# Binding a universally conserved protein from the TACK group

A glycine, the one amino acid without a side chain, begins an exposed loop on our target, a universally conserved protein from the TACK group. Leucines, charged residues and accessible backbone surround it. Our binder is an 89-residue minibinder that presents its second and third helices to this site.

Target sequence: MEKRLRLPPRIKVLEALSAIADGRVRREGDHYVIVSSDGSRSYTVYLDEAKGLVYSNDNGTVYRGYVGYPIMAVLMMLGLLSFSKELSEGLRGIPWRELNEKYKNYSMVMDIIRRRIGEDKWPLYEKFIDEVLGELRKLNLRLMDKK

Starting binder: MSVEEEFVRAIGEFMRKHGLDPDRIAEAQRFIVESLGSYPRGFLLMENVLRTLRRNYVKTEEDRRTYRRIRRLYRRVKRELLREKRRAQ

Predicted starting complex, target first:
């Protein structure tokens, strides 16, 4: 019935950190709203974490079946998924929508982010991504049947 | 107070000390209470919460003392929940 969500592409963990660092996540009553990096889109997130059920209307979650960055950002903000304040500061102001539209290639966008962060700090981001993906695997999140 | 209430309160006070927004603290506390009611999954969630607190907010010796107290409370909560599970069969 509820579909198990796959692990996201690695870059989406960085998008989640960036959303928090930019202040793009807010609570609205019984759900959360996440605004895209250029402000042109918004995403809605619902949680039933006790049952391991989540919902978001972002394309990754809806059409690709993985844990989208809006879900991860809400979980990080609530402390239910690991979060690094220090690493998030390095991801402020990244134009994710522009980069994704221009290059249409996660590997290329990731290279741009790596060059921005620098080789001294990049291993810390790689380690953090690995930690989050391991936590997501254990959480075994399933998509909420939203009507 | 119950051990669970002390645990949730201690986390909230630690978050408040470090300047987290009151509404965010209240929401996190509510999710913590719900999560503890869903053990063993709740234990996984609590380890993530505690790791995040340590990583981002434990900087001074006072913070380390507070964090150790929070971990002690958590261990007691975990024991009580496991005891309740065995009684419920």
């Amino acid at each position: 019935m509820e579909k198990r969500l796959r692990l996201p592409p690695r870059i989406k963990v960085l998008e989640a950190l960036s959303a928090i660092a930019d202040g793009r996540v807010r609570r609205e009553g019984d759900h959360y709203v996440i605004v895209s990096s250029d402000g042109s889109r918004s995403y809605t997130v619902y949680l039933d974490e006790a049952k391991g059920l989540v919902y978001s209307n972002d394309n990754g979650t809806v059409y690709r079946g993985y844990v989208g960055y809006p879900i991860m950002a809400v979980l990080m903000m609530l402390g239910l998924l690991s979060f690094s304040k220090e690493l998030s500061e390095g991801l402020r102001g990244i134009p994710w929508r522009e980069l994704n539209e221009k290059y249409k290639n996660y590997s290329m966008v990731m290279d741009i982010i790596r060059r921005r962060i620098g080789e001294d700090k990049w291993p810390l981001y790689e380690k953090f991504i690995d930690e989050v993906l391991g936590e997501l695997r254990k959480l075994n999140l399933r998509l909420m049947d939203k009507k | 107070m119950s051990v669970e209430e002390e645990f949730v309160r201690a986390i909230g006070e630690f978050m408040r000390k470090h300047g987290l927004d009151p509404d965010r603290i209240a929401e996190a506390q509510r999710f913590i209470v719900e999560s503890l009611g869903s053990y063993p999954r709740g234990f996984l969630l609590m380890e993530n919460v505690l790791r995040t607190l340590r990583r981002n907010y434990v900087k001074t010796e006072e913070d380390r003392r507070t964090y150790r107290r929070i971990r002690r409370l958590y261990r007691r909560v975990k024991r009580e929940l496991l005891r309740e599970k065995r009684r419920a069969q």

All structures and outcomes here are computed predictions of the interface, not measurements. Each step makes one or more replacements in the parent sequence, meaning the best binder so far.

## 1. V49Y/R55T

If we introduce V49Y/R55T, the prediction is looser binding. In the parent's third helix, Val49 makes a backbone hydrogen bond with that glycine, target Gly79, while Arg55 rests on target Ser84 and forms a salt bridge with Glu131. Tyrosine adds bulk and threonine removes a charge, but the variant cannot be placed reliably, so the cause stays open.

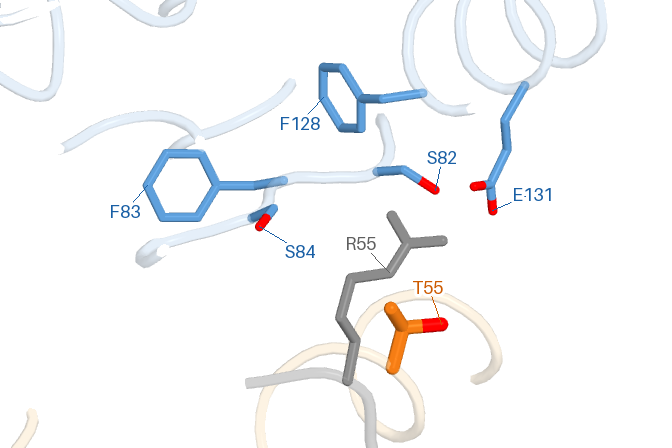
R55T near target Ser84 and Glu131, with the old side chain gray, the new one orange and target residues blue. Each close-up shows one of several predicted models, with close polar atoms joined by dashes; a bond that most other predictions lack is treated as absent in the text.

## 2. N56H

In silico, N56H should lower affinity. Binder Asn56 hydrogen-bonds to the backbone of target Phe83 and Lys85. The variant's placement is uncertain, but a histidine ring probably cannot reproduce the geometry of the small amide.

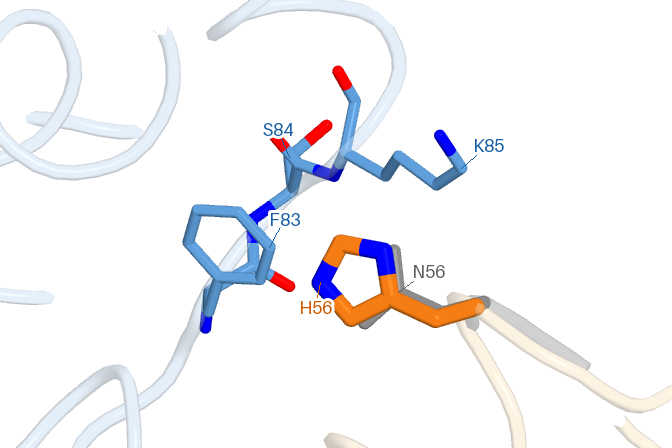
N56H laid onto the parent's pose, beside target Phe83, Ser84 and Lys85.

## 3. L44D

The predicted binding call for L44D is a loss. Binder Leu44 lies against target Lys138 and Leu139. No dependable complex emerges with aspartate, which suggests that a nonpolar surface is worth more here than a possible charge pair with the lysine.

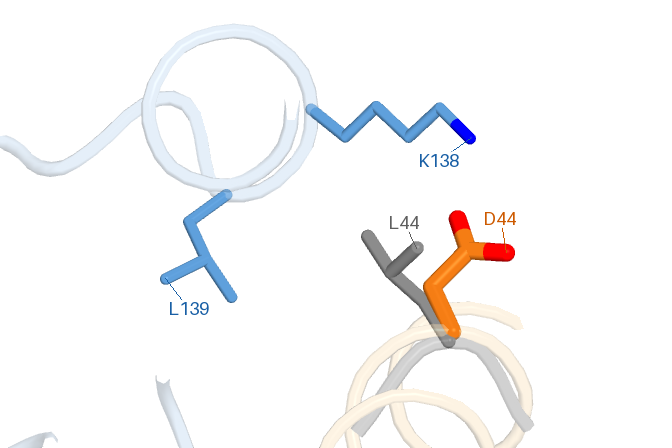
L44D beside target Lys138 and Leu139.

## 4. E27V

With E27V, we expect looser binding. Glu27, on the binder's second helix, touches target Arg27, Tyr32 and Leu78 and hydrogen-bonds to the tyrosine. Valine cannot make that bond, and its branched shape suits helices less well. With the binding mode unresolved, both explanations are tentative.

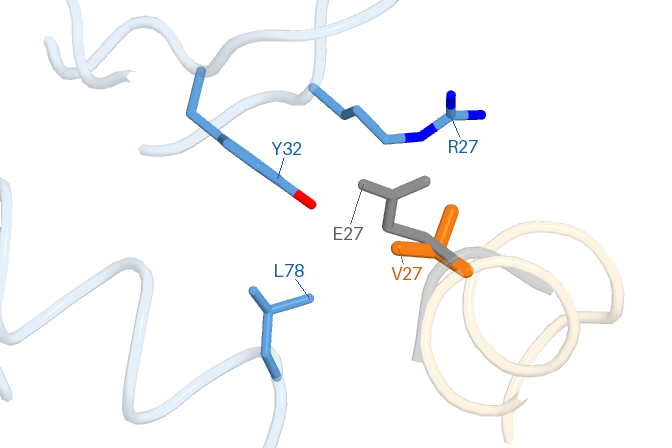
E27V among target Arg27, Tyr32 and Leu78.

## 5. R24A

In silico, R24A should leave affinity about the same. Binder Arg24 leans on target Met77, whereas alanine makes no lasting contact, so this interaction seems dispensable. The parent sequence stays.

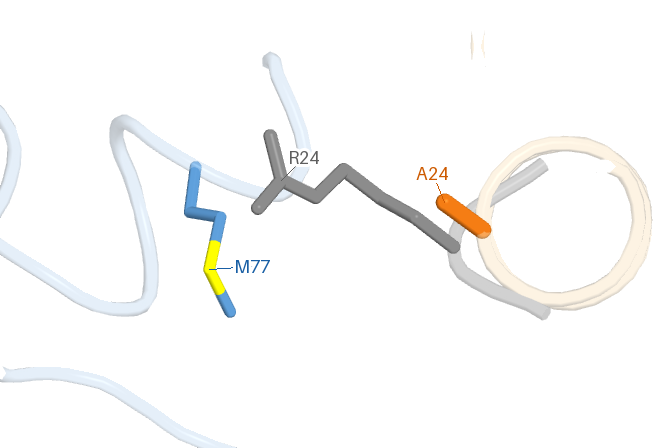
R24A near target Met77.

## 6. T52Q/N56F

The computed call for T52Q/N56F is a loss of binding. Binder Thr52 only grazes the target loop from Gly79 to Phe83. Phenylalanine cannot replace the side-chain hydrogen bonding of binder Asn56, which would fit step 2, but we have two replacements and no trustworthy arrangement to inspect.

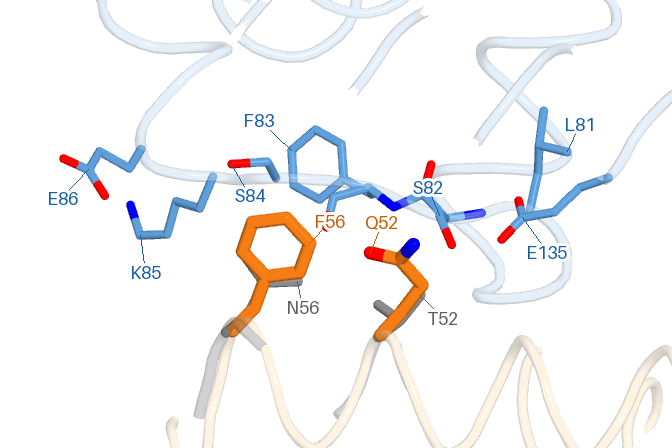
T52Q/N56F laid onto the parent's pose, along target Leu81 to Glu86.

## 7. D23E/R41K

If we introduce D23E/R41K, the model gives looser binding. Binder Asp23 has no persistent partner, while Arg41 hydrogen-bonds to the backbone of target Glu49 and Leu139. Lysine may span that gap less well, although the variant docks too uncertainly for us to tell.

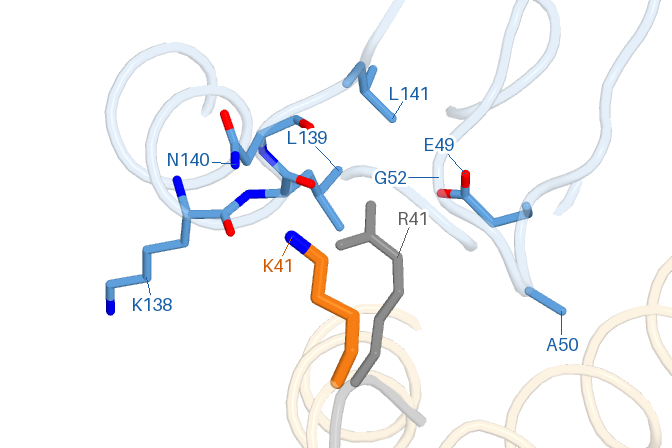
R41K laid onto the parent's pose, near target Glu49, Gly52 and Leu139.

## 8. R51K

In silico, R51K should raise affinity. Binder Arg51 forms a salt bridge with target Glu135 alone. Lysine pairs with both Glu131 and Glu135, so its compact charged tip apparently fits between the two acids. Elsewhere, binder Asn56 gains packing against target Lys85, and binder Phe31 loses target Leu47 and Leu80. This variant becomes the parent sequence.

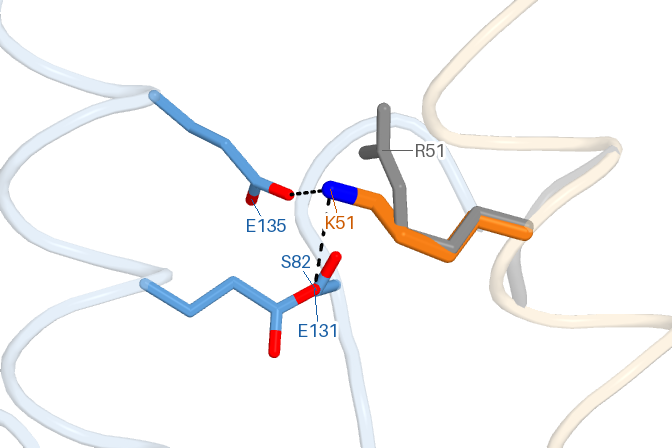
R51K beside target Glu131 and Glu135.

## 9. R24Y/L44E

The predicted call for R24Y/L44E is a large loss of binding. In this parent, Arg24 just brushes target Met77, and Leu44 rests on target Lys138. The variant finds no convincing position. An acid at binder position 44 again accompanies a loss, though the tyrosine may contribute.

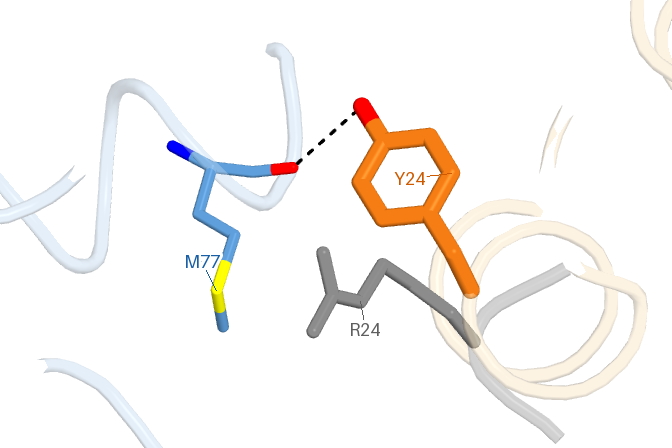
R24Y near target Met77.

## 10. D23E/T52N

With D23E/T52N, the prediction is much tighter binding. Binder position 23 makes no sustained contact before or after. At position 52, threonine hydrogen-bonds to the backbone of target Phe83, whereas asparagine bonds to the backbone of Gly79, Leu81 and Phe83 and packs against Ser82.

An amide both donates and accepts hydrogen bonds, which suits an exposed loop. That is the likelier explanation, though neither replacement is tested alone. Binder Val49 and Asn56 lose some packing, and both replacements are carried forward.

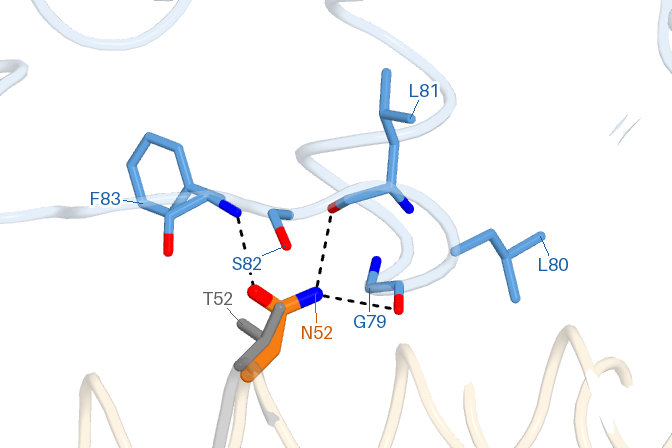
T52N against the target loop from Gly79 to Phe83.

## 11. K51F/R55Y

In silico, K51F/R55Y should lower affinity sharply. Binder Lys51 pairs with target Glu131 and Glu135, and binder Arg55 also pairs with Glu131. The new complex is uncertain, but two uncharged rings would presumably leave this acidic patch without its partners.

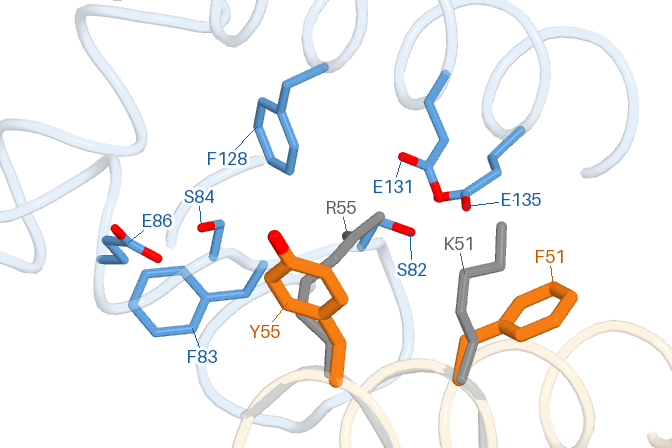
K51F/R55Y laid onto the parent's pose, near target Ser84, Glu131 and Glu135.

## 12. F31L/L45I

The computed binding call for F31L/L45I is essentially no change. At binder position 31, leucine keeps the contact with target Leu78 but drops the one with Glu49. At position 45, isoleucine touches target Glu49 just as leucine does. These nonpolar exchanges seem tolerated, and we keep the parent.

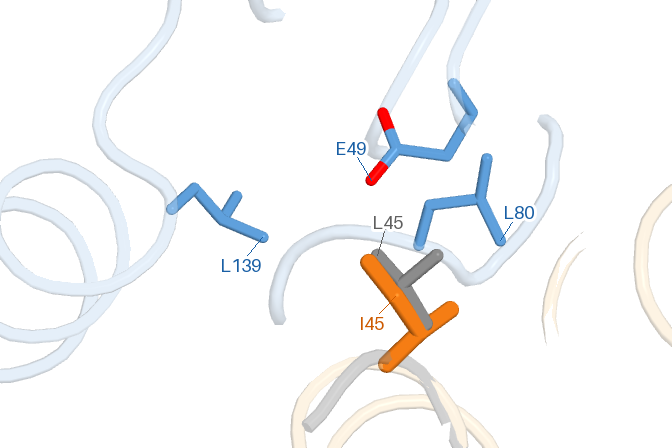
L45I near target Glu49, Leu80 and Leu139.

## 13. F31N/N48Q/N52Q

If we introduce F31N/N48Q/N52Q, we expect much looser binding. Binder Asn31 scarcely reaches target Glu49 and Leu78, where phenylalanine packs. Binder Gln48 keeps the bond to the backbone of target Leu80 and adds contact with Glu135. Binder Gln52 bonds to target Ser82 and the Phe83 backbone but loses the bonds to Gly79 and Leu81.

Nearby, binder Arg55 leaves target Ser84, and binder Asn56 loses its bond to Lys85. A longer amide may fit the loop poorly, but the three effects cannot be separated.

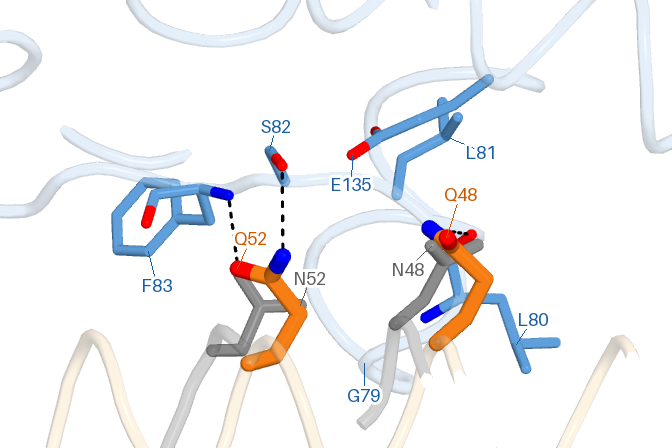
N48Q/N52Q beside target Gly79 to Phe83 and Glu135.

## 14. S38G/R41K

In silico, S38G/R41K should lower affinity. Glycine gives up the contact of binder Ser38 with target Ala50. Binder Lys41 touches target Leu139 but lacks arginine's bonds to the backbone of Glu49 and Leu139. Neighbouring contacts shift too, with binder Phe31 leaving target Leu78. Losing hydrogen bonds without enough compensation plausibly explains the result.

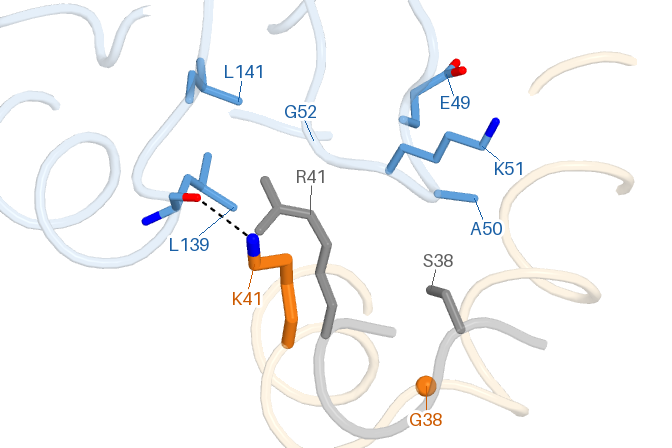
S38G/R41K near target Glu49, Ala50 and Leu139.

## 15. S35V/Y39S/R41L

The predicted binding call for S35V/Y39S/R41L is a large gain. Binder Ser35 and Tyr39 have no stable contacts in the parent. Now Val35 packs against target Glu49 and Ala50, and Ser39, in the loop between the binder's helices, hydrogen-bonds to the backbone of both. Binder Leu41 gives up arginine's hydrogen bonds and rests on target Leu139.

The work seems to be divided anew, with serine serving the backbone and leucine the nonpolar surface, although no single replacement can claim the credit. Binder Glu23 also gains a salt bridge with target Arg27, and binder Phe31 moves from target Leu78 to Leu80. All three replacements enter the parent sequence.

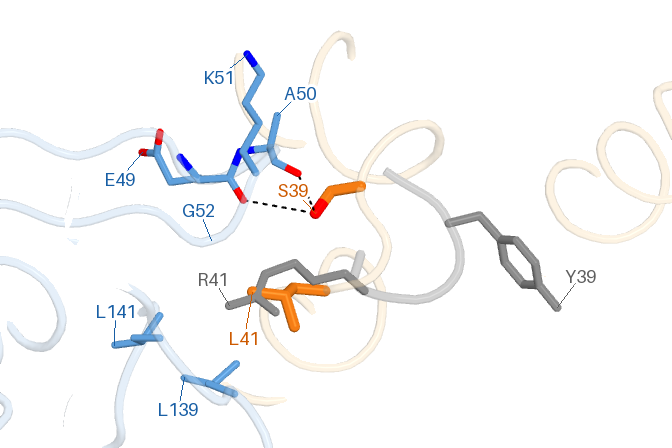
Y39S/R41L near target Glu49, Ala50 and Leu139.

## 16. E27A

With E27A, the prediction is steady binding. Binder Glu27 now forms a salt bridge with target Arg27 and touches Leu78, while alanine only skims Leu78. Binder Glu23 may supply enough charge pairing, which could explain the contrast with step 4, as could alanine's better fit in a helix. The parent is unchanged.

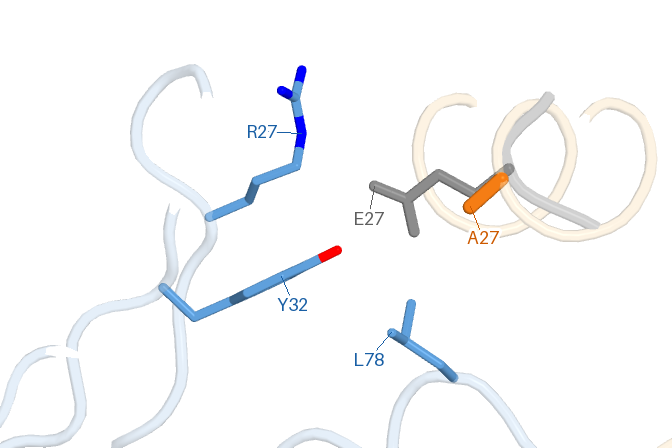
E27A near target Arg27, Tyr32 and Leu78.

## 17. F31I/K51Y

In silico, F31I/K51Y should lower affinity greatly. Binder Ile31 retains the contact with target Leu80, but Tyr51 trades salt bridges with target Glu131 and Glu135 for a hydrogen bond to Glu131. Binder Ser39 also loses its bond to target Glu49. The missing charge is the likelier cause, consistent with step 11, and the parent stays.

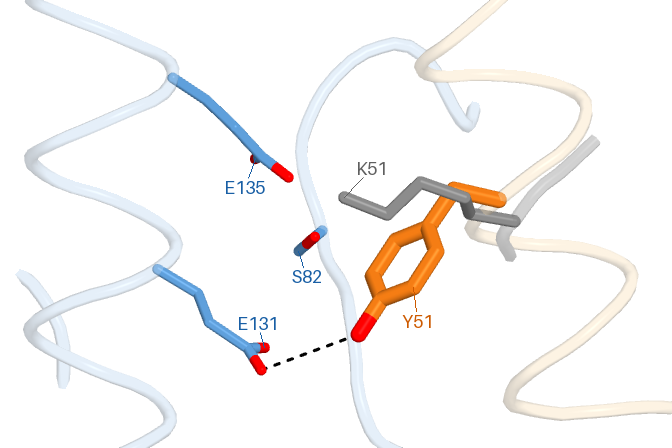
K51Y beside target Glu131 and Glu135.

## What this target wants from a binder

The best design comes from step 15 and carries D23E/S35V/Y39S/R41L/R51K/T52N. Its interface is modelled with confidence, and it is predicted to bind much more tightly than the starting binder.

Final binder: MSVEEEFVRAIGEFMRKHGLDPERIAEAQRFIVEVLGSSPLGFLLMENVLKNLRRNYVKTEEDRRTYRRIRRLYRRVKRELLREKRRAQ

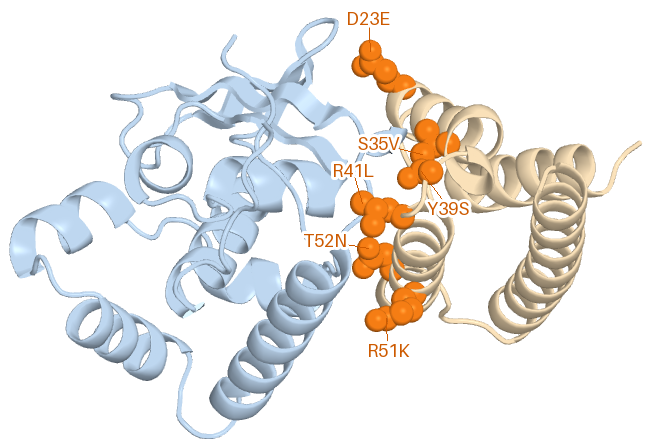
The final complex, with the target pale blue, the binder pale orange and side chains that differ from the start as orange spheres.

The predictions favor short amides along the exposed backbone of the target loop from Gly79 to Lys85, supplied by binder Asn48, Asn52 and Asn56. They also favor positive charge facing target Glu131 and Glu135, with lysine at binder position 51 and arginine at 55.

At the target's Leu80 and Leu139, the predictions favor nonpolar side chains, here binder Phe31, Leu41, Leu44 and Leu45. Binder Val35 and Ser39 complete the interface at target Glu49 and Ala50, combining packing with backbone hydrogen bonds. The edge is more forgiving, since binder position 24 accepts alanine, as does position 27 in the final design.

The predictions disfavor an acid at binder position 44, a ring at 56 and, in the starting design, valine at 27. Aromatic residues at 51, glutamine at 52 and lysine at 41 also look best avoided, though each is tested only alongside other replacements.